# A nanobody against an Ascovirus endonuclease

## The starting design

Our starting design was a nanobody set against a mostly helical surface of the 13 kDa GIY-YIG-like endonuclease from Ascovirus. All structures and outcomes here came from computation, not from experiment.

The target: MADKNGWKLYMIQMVNGNIYTGASKDVERRFKMHCSGRGAKCLRGAQGLRLIWTSDETFTKSEALSLEYRLKRACDHHAKLIVSYCRPKDVRAFLSMTRKERSEMLKMKAAE

The starting nanobody, numbered sequentially along its chain: EVQLVESGGGLVQAGGSLRLSCVASGITIKKQWMAWYRQPPGNERDWVATITPSSTYYADSVKGRFTVSRDNAKNTLYLQMNSLEPEDTATYYCWDLIEDIWGQGTLVTVSS

The two are predicted to dock like this:
Amino acid sequence: MADKNGWKLYMIQMVNGNIYTGASKDVERRFKMHCSGRGAKCLRGAQGLRLIWTSDETFTKSEALSLEYRLKRACDHHAKLIVSYCRPKDVRAFLSMTRKERSEMLKMKAAE
Amino acid sequence: EVQLVESGGGLVQAGGSLRLSCVASGITIKKQWMAWYRQPPGNERDWVATITPSSTYYADSVKGRFTVSRDNAKNTLYLQMNSLEPEDTATYYCWDLIEDIWGQGTLVTVSS
Repeated sequence: MADKNGWKLYMIQMVNGNIYTGASKDVERRFKMHCSGRGAKCLRGAQGLRLIWTSDETFTKSEALSLEYRLKRACDHHAKLIVSYCRPKDVRAFLSMTRKERSEMLKMKAAE
Repeated sequence: EVQLVESGGGLVQAGGSLRLSCVASGITIKKQWMAWYRQPPGNERDWVATITPSSTYYADSVKGRFTVSRDNAKNTLYLQMNSLEPEDTATYYCWDLIEDIWGQGTLVTVSS
């Protein structure tokens, strides 16, 4: 029963600075697959991959895939950077924030 | 009050170079998250580059040609633009992500 909520969201930074967003039940294993070139097409052949964020929350598979889609489509580069730095506890709340609200969250985190 | 003032735009031939400056006042940029955006004529603003205290990031269209940097002593953000193409023609803006403040922009025109 608890296992159905074992999915997490994650972000990988490429050497060129681009950020890949994914979802997995085992982020460490999935990251190793990406590093070996057996994962996502956009990461094949890439070197120097860095796992920069894994969600603290866990999700069902359906929730994780839906949130992954929203992060890929609704977040620009800066929003993804803010996620990786601020590590919001509530991803859905973050996705509903305005640019100004995200800037305020970043400002508070940077002042810690 | 926080102000950002861009300069260094102008007319340049394709293949040429320009360095843009963004002078900040009312805030020290050392710990800020700063970005360059550009707005081509008749189009939306497009992200160009970001600098954080620890990293730099570039849009795919400018990677290898543009370099973002800062001089903390002069409180100034720079964008070095090399191998310019007509498609780089735009008004360039600097942005402080934490304060959510934009400069007025500086026009870059690249002629063939």

The target's H78 was surrounded by the binder's Y37, W47, T50, W95 and L97. In CDR1, W33 lay on a hydrophobic patch formed by the target's L81, I82, Y85 and L106, while Y57 in CDR2 reached the target's Q13 and L81. CDR3 followed a helix, where I98 packed against target L106 and K107, and E99 and D100 formed salt bridges with target K107 and R99, respectively. Every replacement I'll describe was in the binder.

## The hydrophobic patch and the histidine

I'd call the first mutant, W33F+Y57H, a predicted loser for binding the target. The smaller ring at 33 kept the target's Y85 and L106 and reached A110, but let go of L81 and I82. Histidine at 57 lost the tyrosine's contacts, including the hydrogen bond to target Q13, and only grazed target R50. Either change could have been responsible.

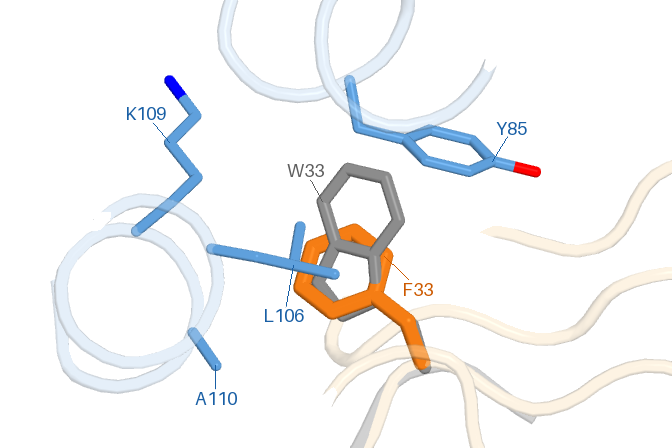
W33F beside target Y85, L106, K109 and A110 (blue), with the old side chain in gray and the new in orange, the old binder overlaid on the new pose. Dashes in these pictures mark polar contacts in a single prediction; the text counts only contacts that most of the models share.

Applied to the starting design, T50L strongly disfavored predicted binding. This CDR2 threonine had both hydrogen-bonded to the target's H78 and packed against it. Leucine is larger and lacks a hydroxyl, which may be why the mutant could not be placed reliably.

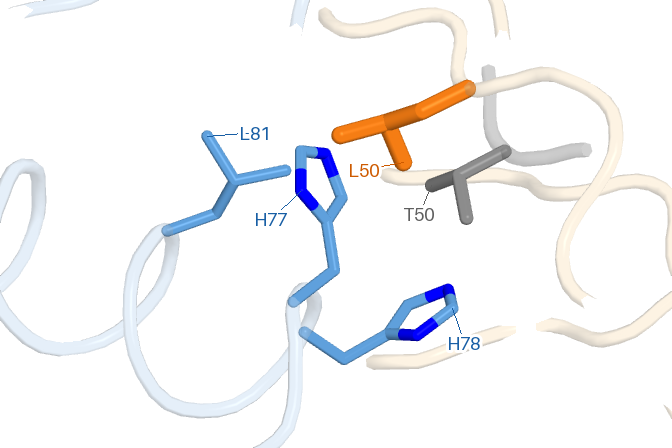
T50L beside target H77, H78 and L81.

For T50A+I98F, predicted affinity fell sharply. Alanine removed the hydroxyl that bonded to target H78, while phenylalanine put a rigid ring where isoleucine had met target L106 and K107. With no dependable model of the complex, I couldn't separate their effects.

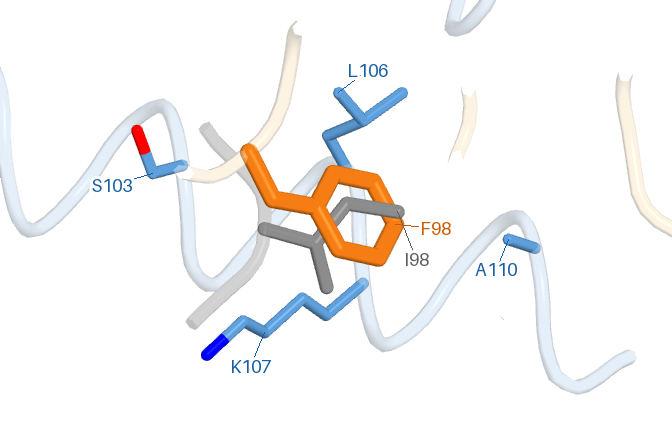
I98F beside target S103, L106, K107 and A110.

With I98M, the binder was predicted to grip the target better. Methionine touched the same target residues, L106 and K107, and the binder's framework K63 gained a hydrogen bond to the backbone of target N16. A flexible hydrophobic chain may have fitted the helix more comfortably, though the contacts alone didn't show why. This became the best design so far.

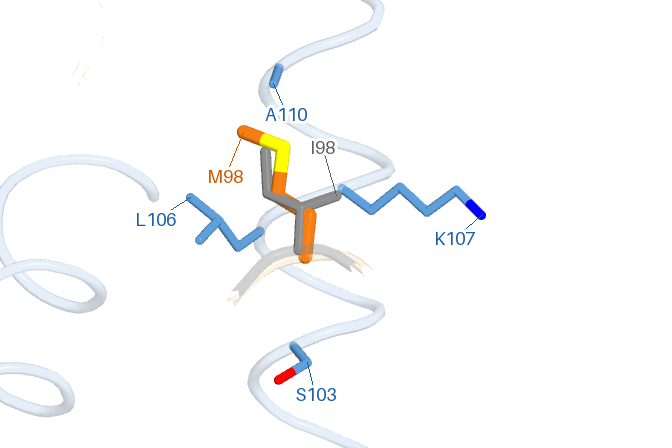
I98M beside target S103, L106, K107 and A110.

## The CDR2 edge and the surrounding loops

I'd call S54E+S55G neutral for predicted binding. Neither CDR2 position touched the target consistently, before or after, which probably explained the tolerance. The binder's W33 picked up packing on target I82, but the pair was not carried forward.

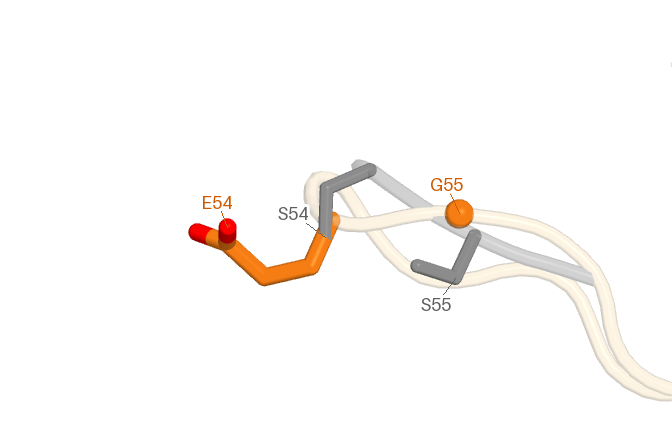
S54E+S55G, with no target residue near enough to be drawn.

Applied to the best design so far, W33L+Y57H heavily disfavored binding in the prediction, and left the binder's placement uncertain. Leucine offered less surface than tryptophan to the target's L81, Y85 and L106. Histidine was shorter than the tyrosine that had reached target Q13.

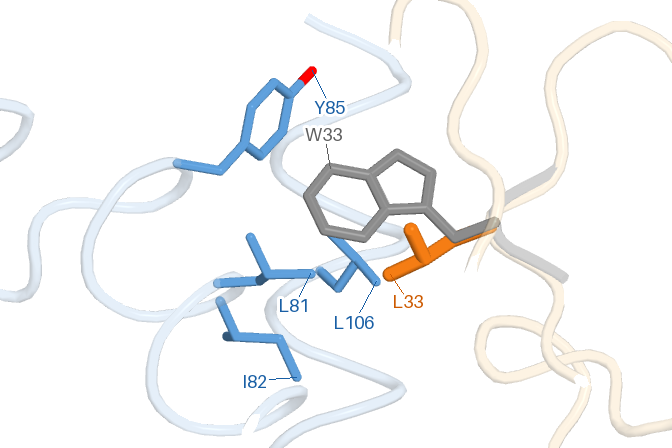
W33L, overlaid on the earlier design's pose, beside target L81, I82, Y85 and L106.

T50N+M98P sent predicted affinity far down, with no trustworthy bound structure. Asparagine can hydrogen-bond, but its shape differs from that of the threonine against target H78. Proline shortened the side chain facing target L106 and K107, and may also have constrained CDR3.

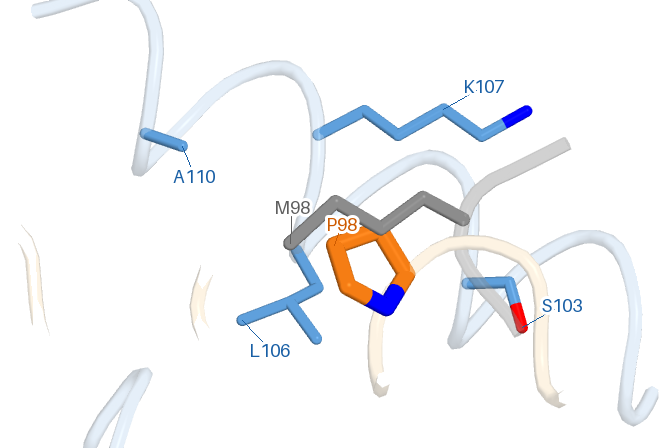
M98P beside target S103, L106, K107 and A110.

With W33I+D100S, the binder was expected to grip much worse. The mutant gave up both the broad ring on the target's hydrophobic patch and the charge paired with target R99. Both losses were plausible causes, but the modelled complex was too uncertain to tell.

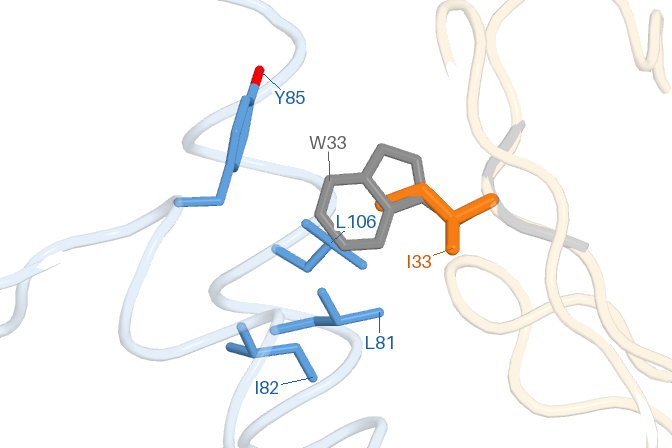
W33I, overlaid on the earlier design's pose, beside target L81, I82, Y85 and L106.

I'd call Y57D a loser for predicted binding. Aspartate still touched the target's G17 and H77, and even hydrogen-bonded to H77, but lost the bond to Q13 and the packing on L81. A short, charged side chain was probably a poor substitute for a ring lying against leucine.

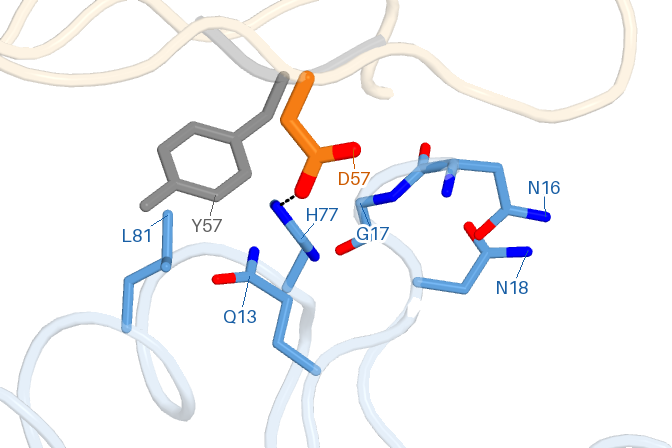
Y57D beside target Q13, N16, G17, N18, H77 and L81.

Applied to the best design so far, A35W was predicted to disfavor binding severely. This CDR1 alanine had only brushed the target's H78, which might have looked like room to grow. Yet tryptophan gave no convincing complex, suggesting that the space was too tight for it.

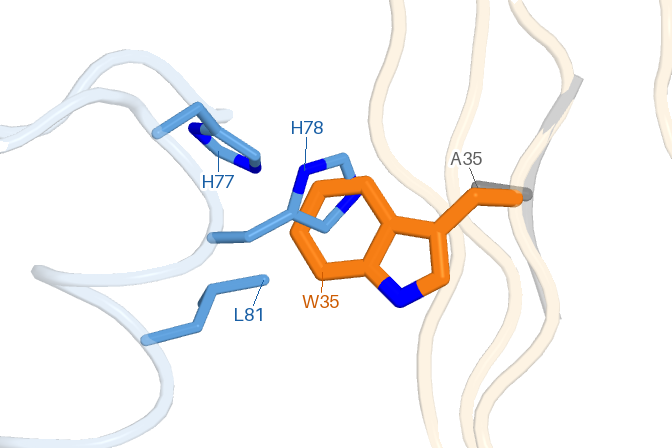
A35W, overlaid on the earlier design's pose, beside target H77, H78 and L81.

## CDR3 and the aromatic contacts

For M98Q+D100N, computed affinity dropped steeply, and the binder found no reliable position. Both replacements roughly preserved size while changing chemistry. Glutamine brought a polar amide toward target L106, and asparagine removed the charge needed for the salt bridge to target R99.

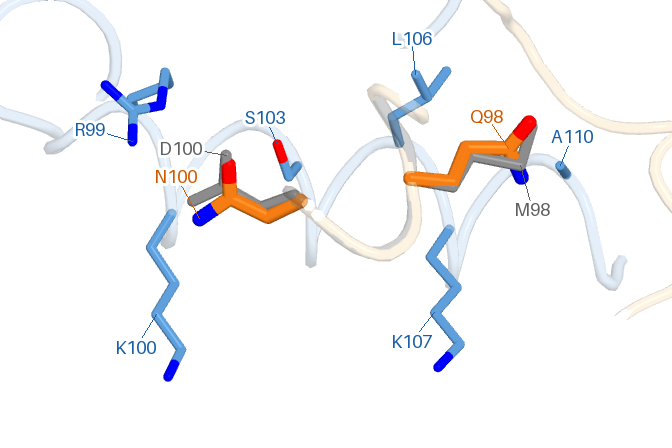
M98Q+D100N, overlaid on the earlier design's pose, beside target R99, K100, S103, L106, K107 and A110.

With L97Y+D100W, the binder gripped the target worse in the prediction. Tyrosine added a hydrogen bond to target H78, and tryptophan packed on target R99, K100 and S103. However, the salt bridge disappeared, and the binder's W95 lost hold of target H78 and R99. The new rings may have displaced more useful contacts than they supplied.

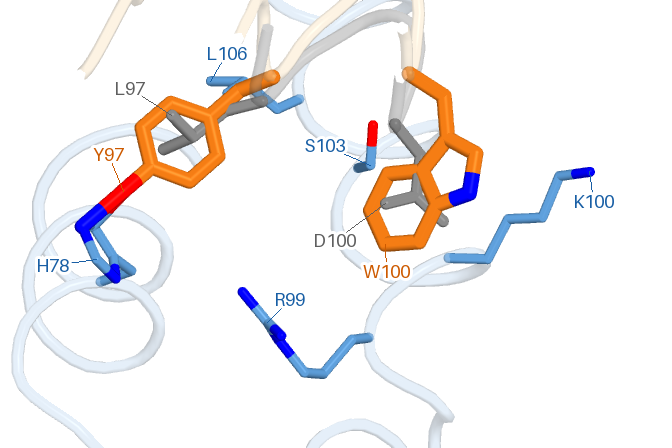
L97Y+D100W beside target H78, R99, K100, S103 and L106.

I'd call W33F, now on its own, a predicted loser. Phenylalanine kept the target's Y85 and L106 but again missed L81, and the binder's Y37 and W47 came away from target H78. I inferred that tryptophan's breadth helped seat the neighboring framework as well as covering the patch.

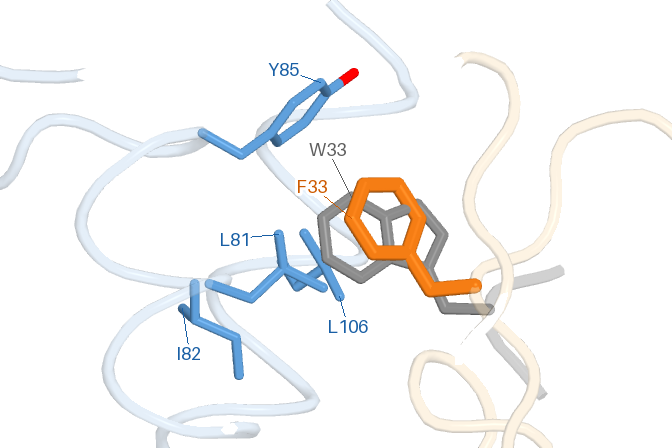
W33F beside target L81, I82, Y85 and L106.

Applied to the best design so far, T50N+D100Q greatly disfavored modelled binding. It replaced the threonine at target H78 and neutralized the partner of target R99. Two amides apparently could not stand in for those residues, although no credible structure emerged to show which mattered more.

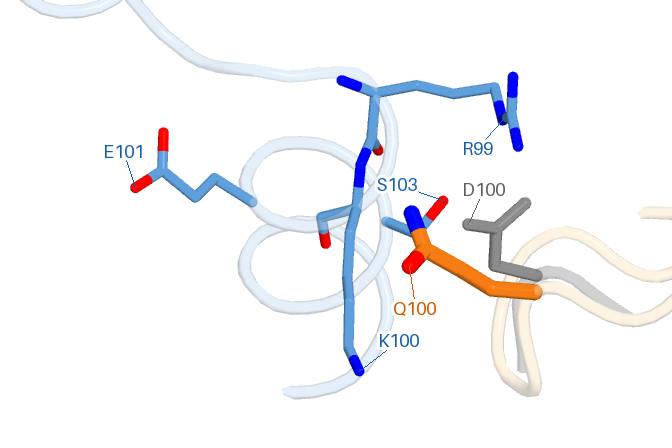
D100Q, overlaid on the earlier design's pose, beside target R99, K100, E101 and S103.

For W95T, predicted affinity went down. This CDR3 tryptophan had spanned the target's H78 and R99, whereas threonine made no lasting contact. The binder's Y37 and W47 also lost target H78, so the large ring probably supported that whole cluster.

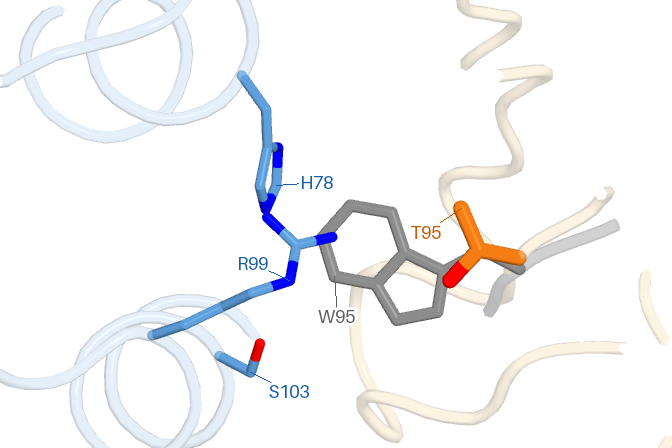
W95T beside target H78, R99 and S103.

## Around the target's H78 and R99

With S55G+L97A, the binder was predicted to grip better, and both replacements joined I98M in the best design so far. Position 55 still made no steady contact. Alanine at 97 gave up packing on target H78 but kept the backbone hydrogen bond to target S103. The binder's Y37 switched its hydrogen bond from target H78 to D76, while W33 gained target I82 and T50 gained target L81. Trimming the leucine may have let the binder resettle, but neither replacement was tested alone.

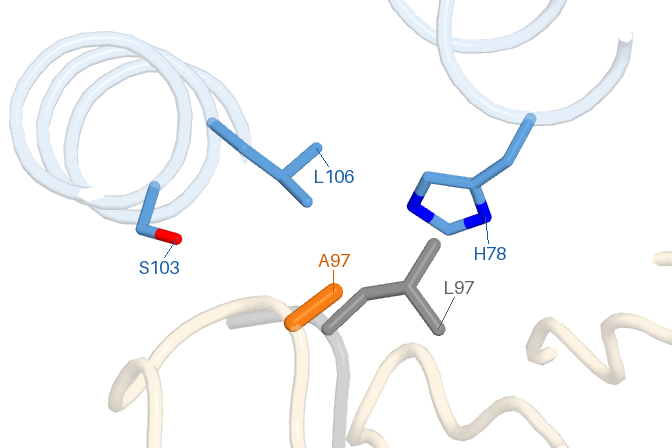
L97A beside target H78, S103 and L106.

I'd call T50S+D100E a heavy loser for predicted binding, conservative though both replacements were. Serine kept the hydrogen bond to target H78 but, lacking threonine's methyl, lost the packing on H78 and L81. Glutamate kept the charge and touched target R99 and K100, yet formed no salt bridge. Exact shape seemed to matter at one or both sites.

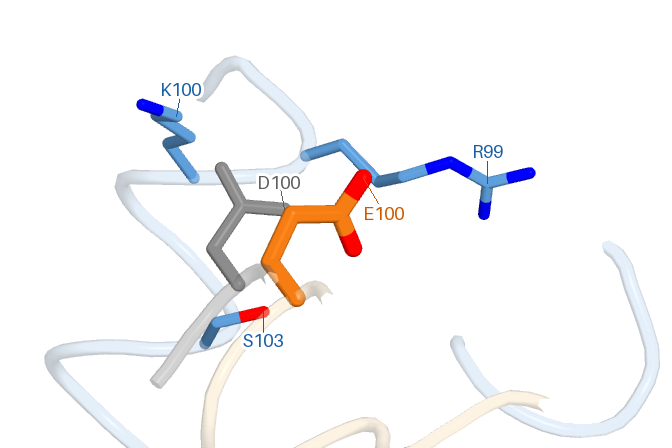
D100E beside target R99, K100 and S103.

## What this target wants

The best design overall carried S55G+L97A+I98M. It was predicted to bind far better than the start, with moderate confidence in its modelled interface.

Its sequence: EVQLVESGGGLVQAGGSLRLSCVASGITIKKQWMAWYRQPPGNERDWVATITPSGTYYADSVKGRFTVSRDNAKNTLYLQMNSLEPEDTATYYCWDAMEDIWGQGTLVTVSS

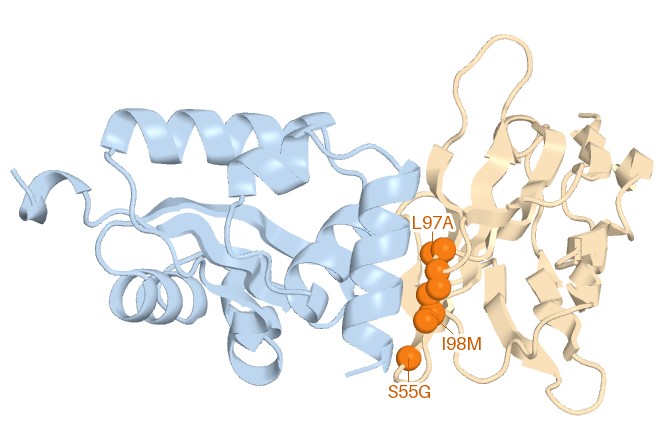
The final complex, with the target in pale blue, the binder in pale orange and side chains differing from the start as orange spheres.

The predictions favored broad aromatic side chains on the binder: W33 over the target's L81, I82, Y85 and L106, W95 across its H78 and R99, and Y57 against its L81. Beside target H78, they favored T50, which supplied both a hydroxyl and compact packing, and alanine rather than a bulky residue at 35. In the final model, the binder's framework added Y37 at target D76, W47 at H77 and H78, and D60 and K63 at N18.

Along CDR3, the predictions favored a flexible hydrophobic methionine at 98 and, alongside S55G, a small residue at 97 that kept its backbone bond to target S103. The binder's E99 and D100 paired with target K107 and R99. Aspartate looked worth keeping at 100, although it was never replaced alone. On these predictions, I would avoid shrinking the aromatic residues, replacing T50, or crowding the target's H78.